Side-Chain Requirements for a Minibinder Against an MCM3-like Winged Helix Domain

The site studied here, on an MCM3-like winged helix domain-containing protein from Euteleostomi, posed a problem of mixed chemistry. Its nonpolar side chains lay among acids and amides, and a binder covering the former risked stripping water from the latter without offering anything in return. Substitutions were tested in a helical minibinder of 91 residues, with each candidate built on and compared with the best design so far, called the template. All structures and outcomes came from a prediction model, and none was measured in an assay.

Target sequence: MDAPVPPSQDGQTDGQTEVSADRLKEFKSSLLEVFRSAHAQSVGMNSLMESVNKDRDAPFTLTEVRAALARMQDDNQIMVADDIIFLI

Starting binder sequence: SSLEELYEELIKIVEKYSDDEIKKFAKEIYKELKEVFPDPEEAEEMMKLVVKIVREIIKMLKGDEKKVIKALKSALKVALKKIKKIKAKRS

Folding the sequences together gives this model.
Amino acid sequence: MDAPVPPSQDGQTDGQTEVSADRLKEFKSSLLEVFRSAHAQSVGMNSLMESVNKDRDAPFTLTEVRAALARMQDDNQIMVADDIIFLI
Amino acid sequence: SSLEELYEELIKIVEKYSDDEIKKFAKEIYKELKEVFPDPEEAEEMMKLVVKIVREIIKMLKGDEKKVIKALKSALKVALKKIKKIKAKRS
């Protein structure tokens, strides 16, 4: 016979939003450094992924990157066209 | 250097790809910039940005005409959508 089960709720794992504010800020800094170090106004998605994740303890997933880029584009910081990212 | 001169530069750059949709988007961008921005300097700055992006796409994808055409269509469509969003806010 099963004992009574007290409900226990921590809410520890429910932060599955695509990009948190802190994560977005971290991504923005990494992306701007990619543009700065390459002396470039554009970067391809594959090159972006490699560069922002280089030596990073918690690599950005493609899903996170696309969500962050969409938010930056909505804020007129970048433009994405056919997986090419332009600094504007 | 005026908005018209920048538009002519844009057309000259993209006409070599012989794509009617690209030319259509470029023409609509020019038309909308003339209507949306009463300050000609704002319209010119937006068109300069469009020309810059077009040149960068061509530079990055040089040698792959199909990818250039696809990326140009995407970029011009995005630019036009953003300009129309500004226009909607002004009404």
């Amino acid at each position: 016979m099963d004992a009574p089960v007290p409900p226990s709720q921590d809410g520890q794992t429910d932060g599955q939003t695509e990009v948190s504010a802190d994560r977005l800020k971290e991504f923005k800094s990494s992306l701007l450094e990619v543009f700065r170090s390459a002396h470039a106004q554009s970067v391809g998605m594959n090159s972006l992924m490699e560069s922002v994740n280089k030596d990073r303890d918690a690599p950005f997933t493609l899903t996170e990157v696309r969500a962050a880029l969409a938010r930056m584009q909505d804020d007129n910081q970048i433009m994405v066209a056919d997986d090419i990212i332009f600094l504007i | 250097s005026s908005l018209e001169e920048l538009y002519e530069e844009l057309i000259k750059i993209v006409e070599k790809y012989s794509d009617d949709e690209i030319k259509k988007f470029a023409k609509e961008i020019y038309k909308e910039l003339k209507e949306v921005f009463p300050d000609p300097e704002e319209a010119e700055e937006m068109m300069k940005l469009v020309v810059k992006i077009v040149r960068e796409i061509i530079k990055m994808l040089k040698g792959d005409e199909k990818k250039v055409i696809k990326a140009l269509k995407s970029a011009l469509k995005v630019a036009l959508k953003k300009i129309k969003k500004i226009k909607a806010k002004r009404s």

The first candidate carried E56G, in the binder's third helix. The starting design could not be placed reliably on the target, so E56 had no assignable contacts. The candidate scored below the template and was also left unplaced. Glycine tends to destabilize helices, which may have contributed.

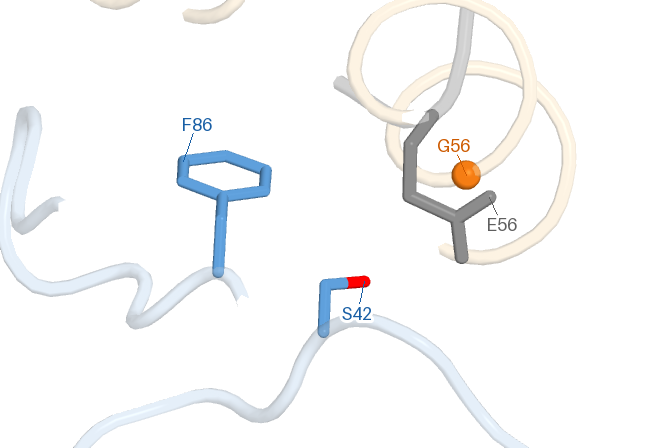
E56G near target S42 and F86, with the old side chain in gray, the new one in orange and target residues in blue. Dashes in these pictures mark polar contacts in a single prediction; only those that persist from model to model count as bonds in the text.

The next candidate paired I57L in the third helix with A71L in the fourth, again at positions without known partners. The pair was computed to be unfavorable. No dependable binding mode emerged, so contacts could not explain the result.

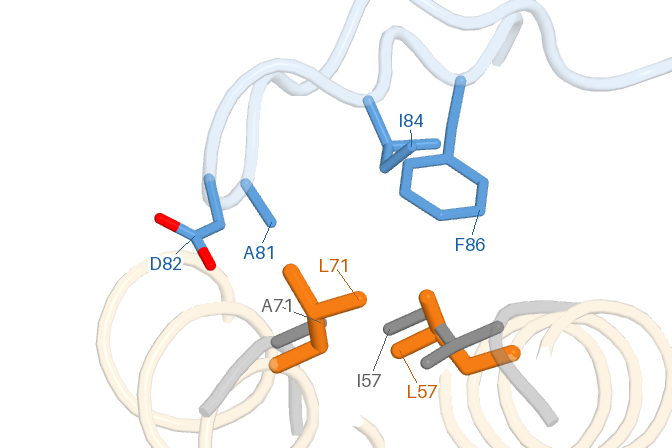
A71L and I57L with target A81, D82, I84 and F86.

K52V and A75N altered the same two helices, where neither original residue had a defined contact. This candidate scored below the template, and its placement remained uncertain. Both new residues are poorer helix formers than those they replaced, a possible cost.

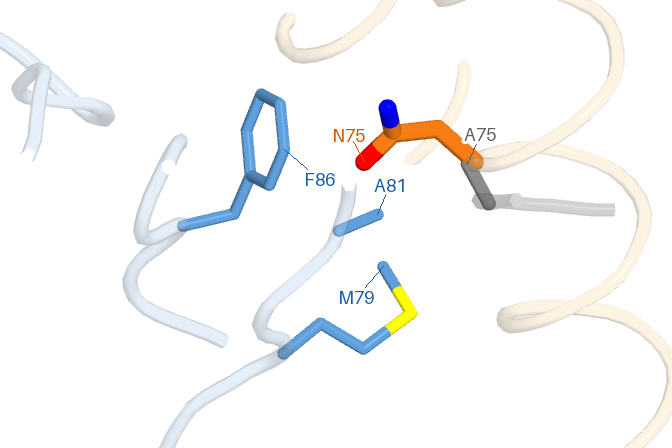
A75N with target M79, A81 and F86.

L61Y and K82F introduced aromatic rings into the third and fourth helices, replacing residues with no established partners. The candidate scored above the starting design and became the template. The model now placed the binder with confidence, with Y61 against target I84 and F82 against target N76 and I88. The rings plausibly anchored it on separate nonpolar patches, although their individual shares in the gain were not resolved.

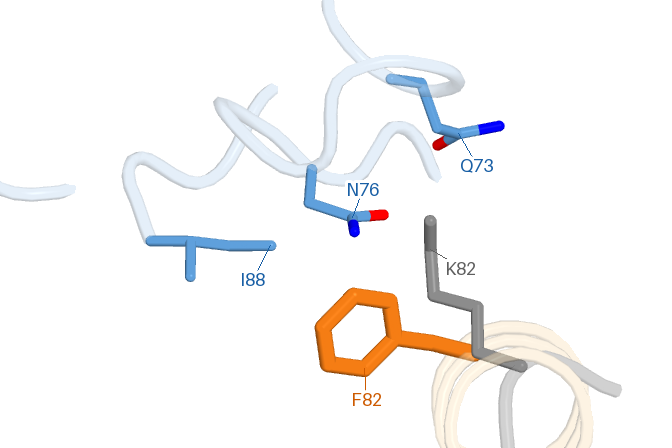
K82F with target Q73, N76 and I88.

K70R changed a fourth-helix lysine that formed a salt bridge with target D82. The substitution was computed to be favorable and was carried forward. R70 kept the bridge and also lay against the aspartate, suggesting that the broad, flat guanidinium group engaged this loop residue more fully than an amine could.

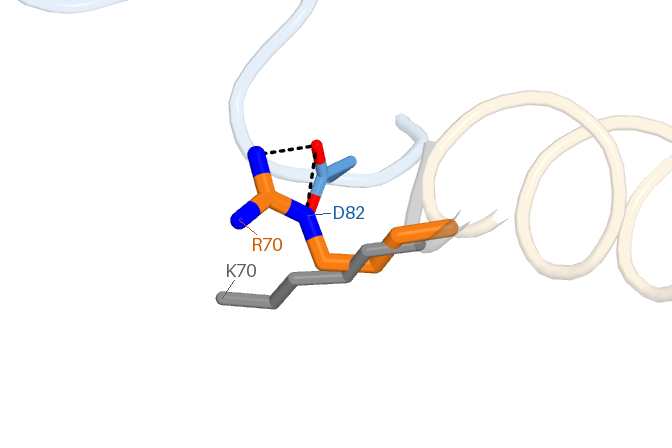
K70R with target D82.

Y61D put a short acid in place of the tyrosine resting on target I84. It scored far below the template, and the binder no longer had a reliable position. Aspartate offered little surface to cover an isoleucine, and its charge may have been repelled by nearby target D82.

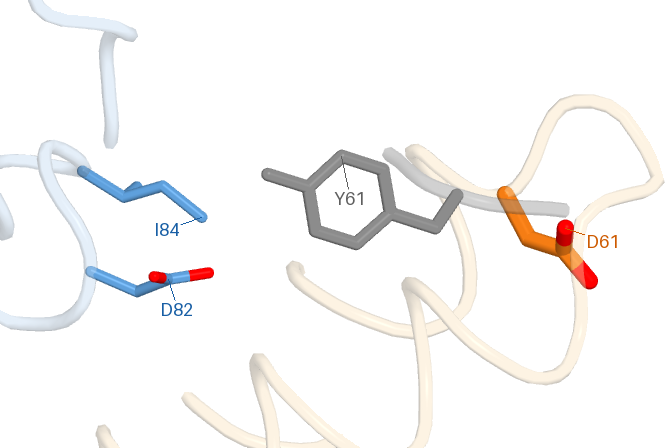
Y61D with target D82 and I84.

I53L and A71D were tested together, where binder I53 had touched target F86 and binder A71 had touched target D82. The combination was computed to be strongly unfavorable, with no dependable placement. Setting one carboxylate against another was a likely cause, but an effect of the reshaped side chain at position 53 could not be excluded.

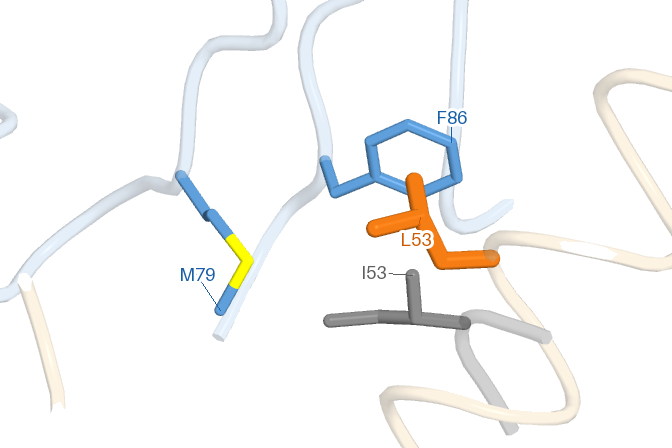
I53L with target M79 and F86.

A79V and K85R both lay in the fourth helix, where the alanine met target M79 and the lysine formed a salt bridge with target D74. This candidate scored below the template. V79 still touched the methionine, but R85 exchanged the bridge for hydrogen bonds to target N76 and the backbone of target Q73, and binder L49 lost contact with target I88. Either loss might have mattered, and neither substitution could be blamed alone.

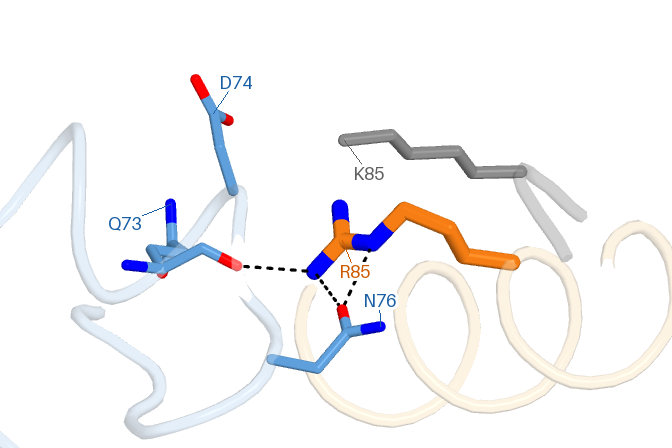
K85R with target Q73, D74 and N76.

Y61T replaced the ring on target I84 with a small, neutral side chain. The result fell far below the template, and the model could not settle on a binding mode. Because threonine and aspartate both fared so poorly, charge was an insufficient explanation. The shared loss of the tyrosine's reach and surface fitted both results.

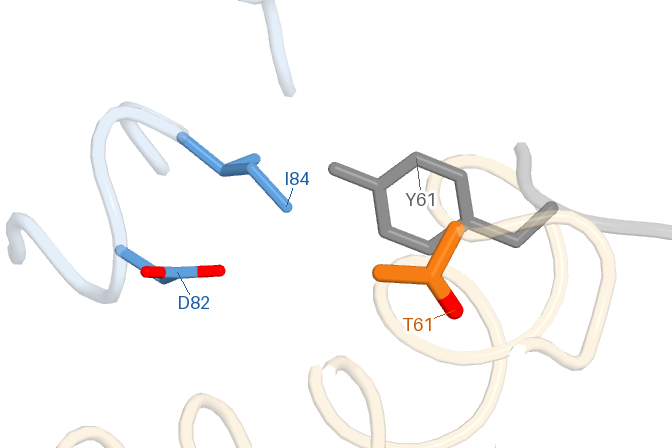
Y61T with target D82 and I84.

S74Y enlarged a fourth-helix serine that was hydrogen-bonded to the backbone of target D82. It was computed to be highly unfavorable, and confident placement was lost. A serine reaching the target's main chain implied a close approach, which probably left no room for an aromatic ring.

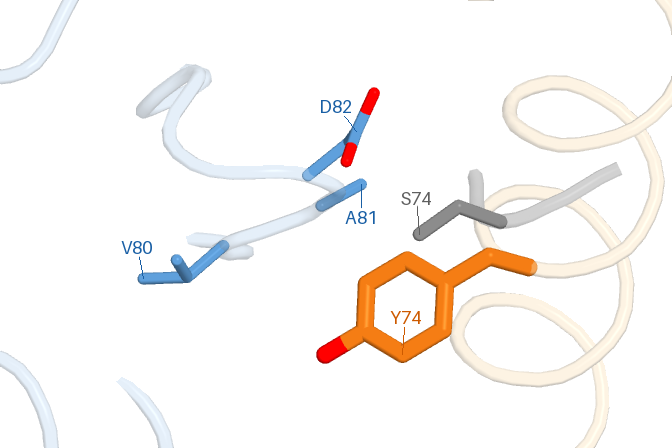
S74Y with target V80, A81 and D82.

L49R and R70T changed the binder leucine that touched target I88 and the arginine paired with target D82. The candidate scored far below the template and had no well-defined interface. It had put a charge at a nonpolar contact and removed a salt-bridging group, and either change could have been responsible.

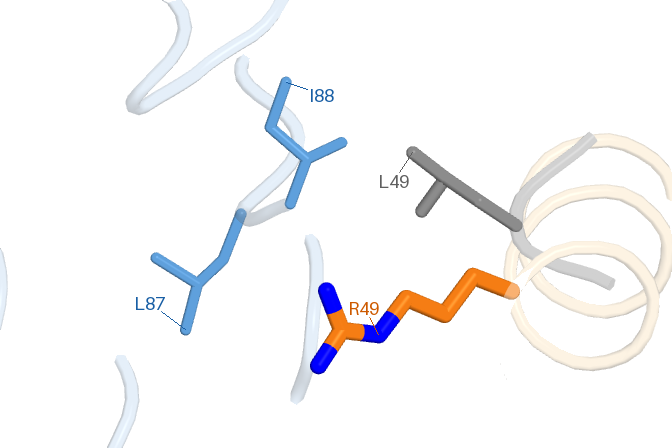
L49R with target L87 and I88.

K52R altered a third-helix lysine lying against target Q41. This candidate scored far above the template and replaced it. R52 preserved that contact while adding hydrogen bonds to Q41 and to the backbone of target L87. Since the charge was unchanged, the gain probably came from arginine's ability to donate hydrogen bonds in several directions, linking a target loop and strand.

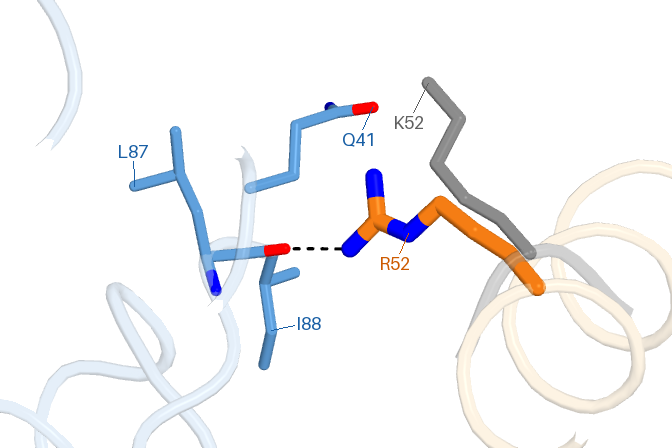
K52R with target Q41, L87 and I88.

I57F enlarged a binder isoleucine that rested on target F86. The substitution was computed to be unfavorable. F57 reached target A81, D82 and I84 as well as F86, and binder K85 gained a salt bridge to target D74. However, binder Y61 lost contact with I84, and binder R70 no longer lay as closely against D82. The ring appeared to gain its contacts by displacing useful neighbors.

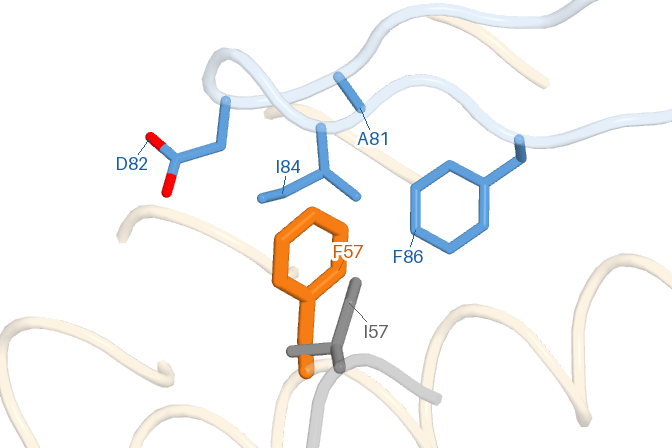
I57F with target A81, D82, I84 and F86.

E56Q was combined with I57L. In the template, the glutamate touched target Q41 and hydrogen-bonded to target S42, while the isoleucine touched target F86. The pair scored below the template. Q56 left both polar partners for F86, and L57 touched I84 and F86. Binder K85 gained a hydrogen bond to the backbone of target D74, but R70 again lost its close fit against target D82. That loosening or the missing bond to S42 may have outweighed the additions.

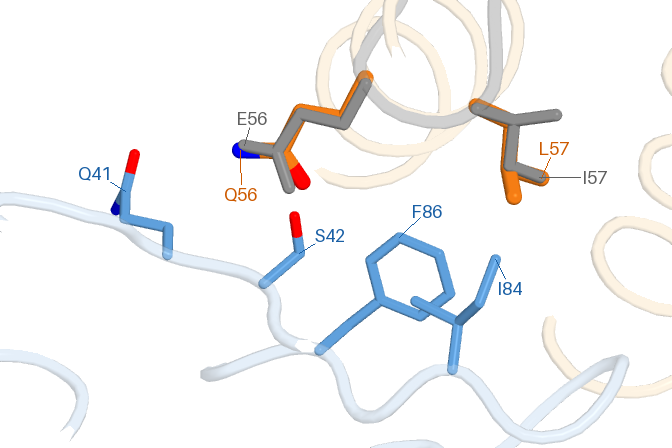
E56Q and I57L with target Q41, S42, I84 and F86.

A71V added bulk to the binder alanine beside target D82. It was computed to be unfavorable. V71 still touched the aspartate, but binder R70 no longer rested against it, which suggested crowding. The earlier leucine and aspartate variants were consistent with a preference for a small residue here, although each had come with another substitution.

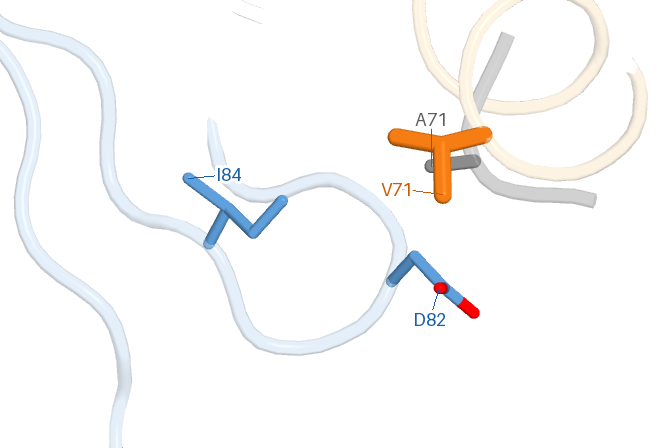
A71V with target D82 and I84.

L33I and V78E joined a second-helix position that had no persistent target contact with a fourth-helix valine touching target M79 and A81. The candidate scored above the template and was retained. I33 likewise made no lasting contact, E78 touched only M79, and binder K85 gained a hydrogen bond to the backbone of target D74. These contacts did not clearly explain the gain, and neither substitution was tested alone.

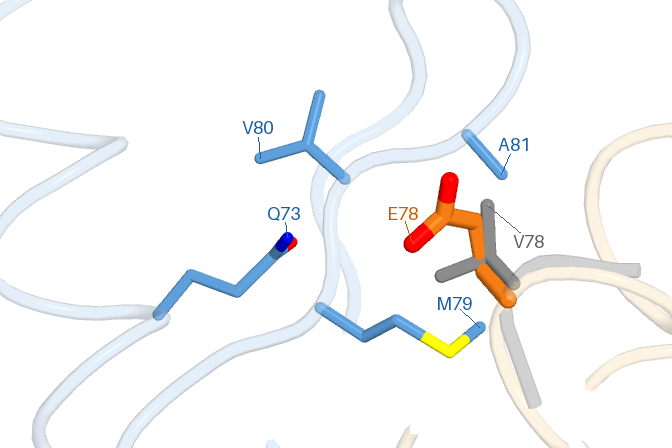
V78E with target Q73, M79, V80 and A81.

This candidate was the best overall. It carried L33I, K52R, L61Y, K70R, V78E and K82F, scored far above the starting design, and had a confidently predicted interface formed by its third and fourth helices.

Final binder sequence: SSLEELYEELIKIVEKYSDDEIKKFAKEIYKEIKEVFPDPEEAEEMMKLVVRIVREIIKMYKGDEKKVIRALKSALKEALKFIKKIKAKRS

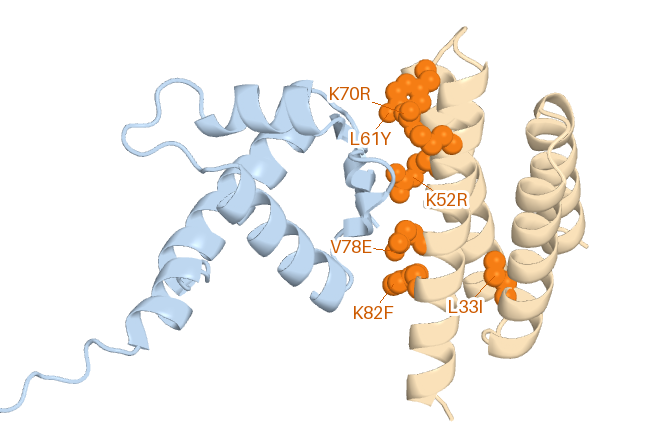
The final complex, with the target in pale blue, the binder in pale orange and side chains differing from the start as orange spheres.

Taken together, the predictions favored well-fitted nonpolar cover for the target's hydrophobic residues. In the final model, binder I53 and I57 lay on target F86, with I53 also reaching M79. Binder M60 and Y61 covered target I84, and binder L49 and F82 met target I88. Position 61 favored a large side chain, and its tyrosine also hydrogen-bonded to target D82 in this model. Position 57 did better with isoleucine than with phenylalanine.

Around these contacts, the predictions favored arginine at binder position 52, for target Q41 and the L87 backbone, and at position 70, for target D82. They also supported keeping small residues next to D82, namely alanine at binder position 71 and a hydrogen-bonding serine at 74. Binder E56, bonded to target S42, and binder K85, bonded to target N76 and the D74 backbone, completed the polar edge, though the evidence for each was less direct. The changes computed to be best avoided were shortening the side chain at 61, adding bulk at 57, 71 or 74 and, more tentatively, placing an acid beside target D82 or a charge against target I88.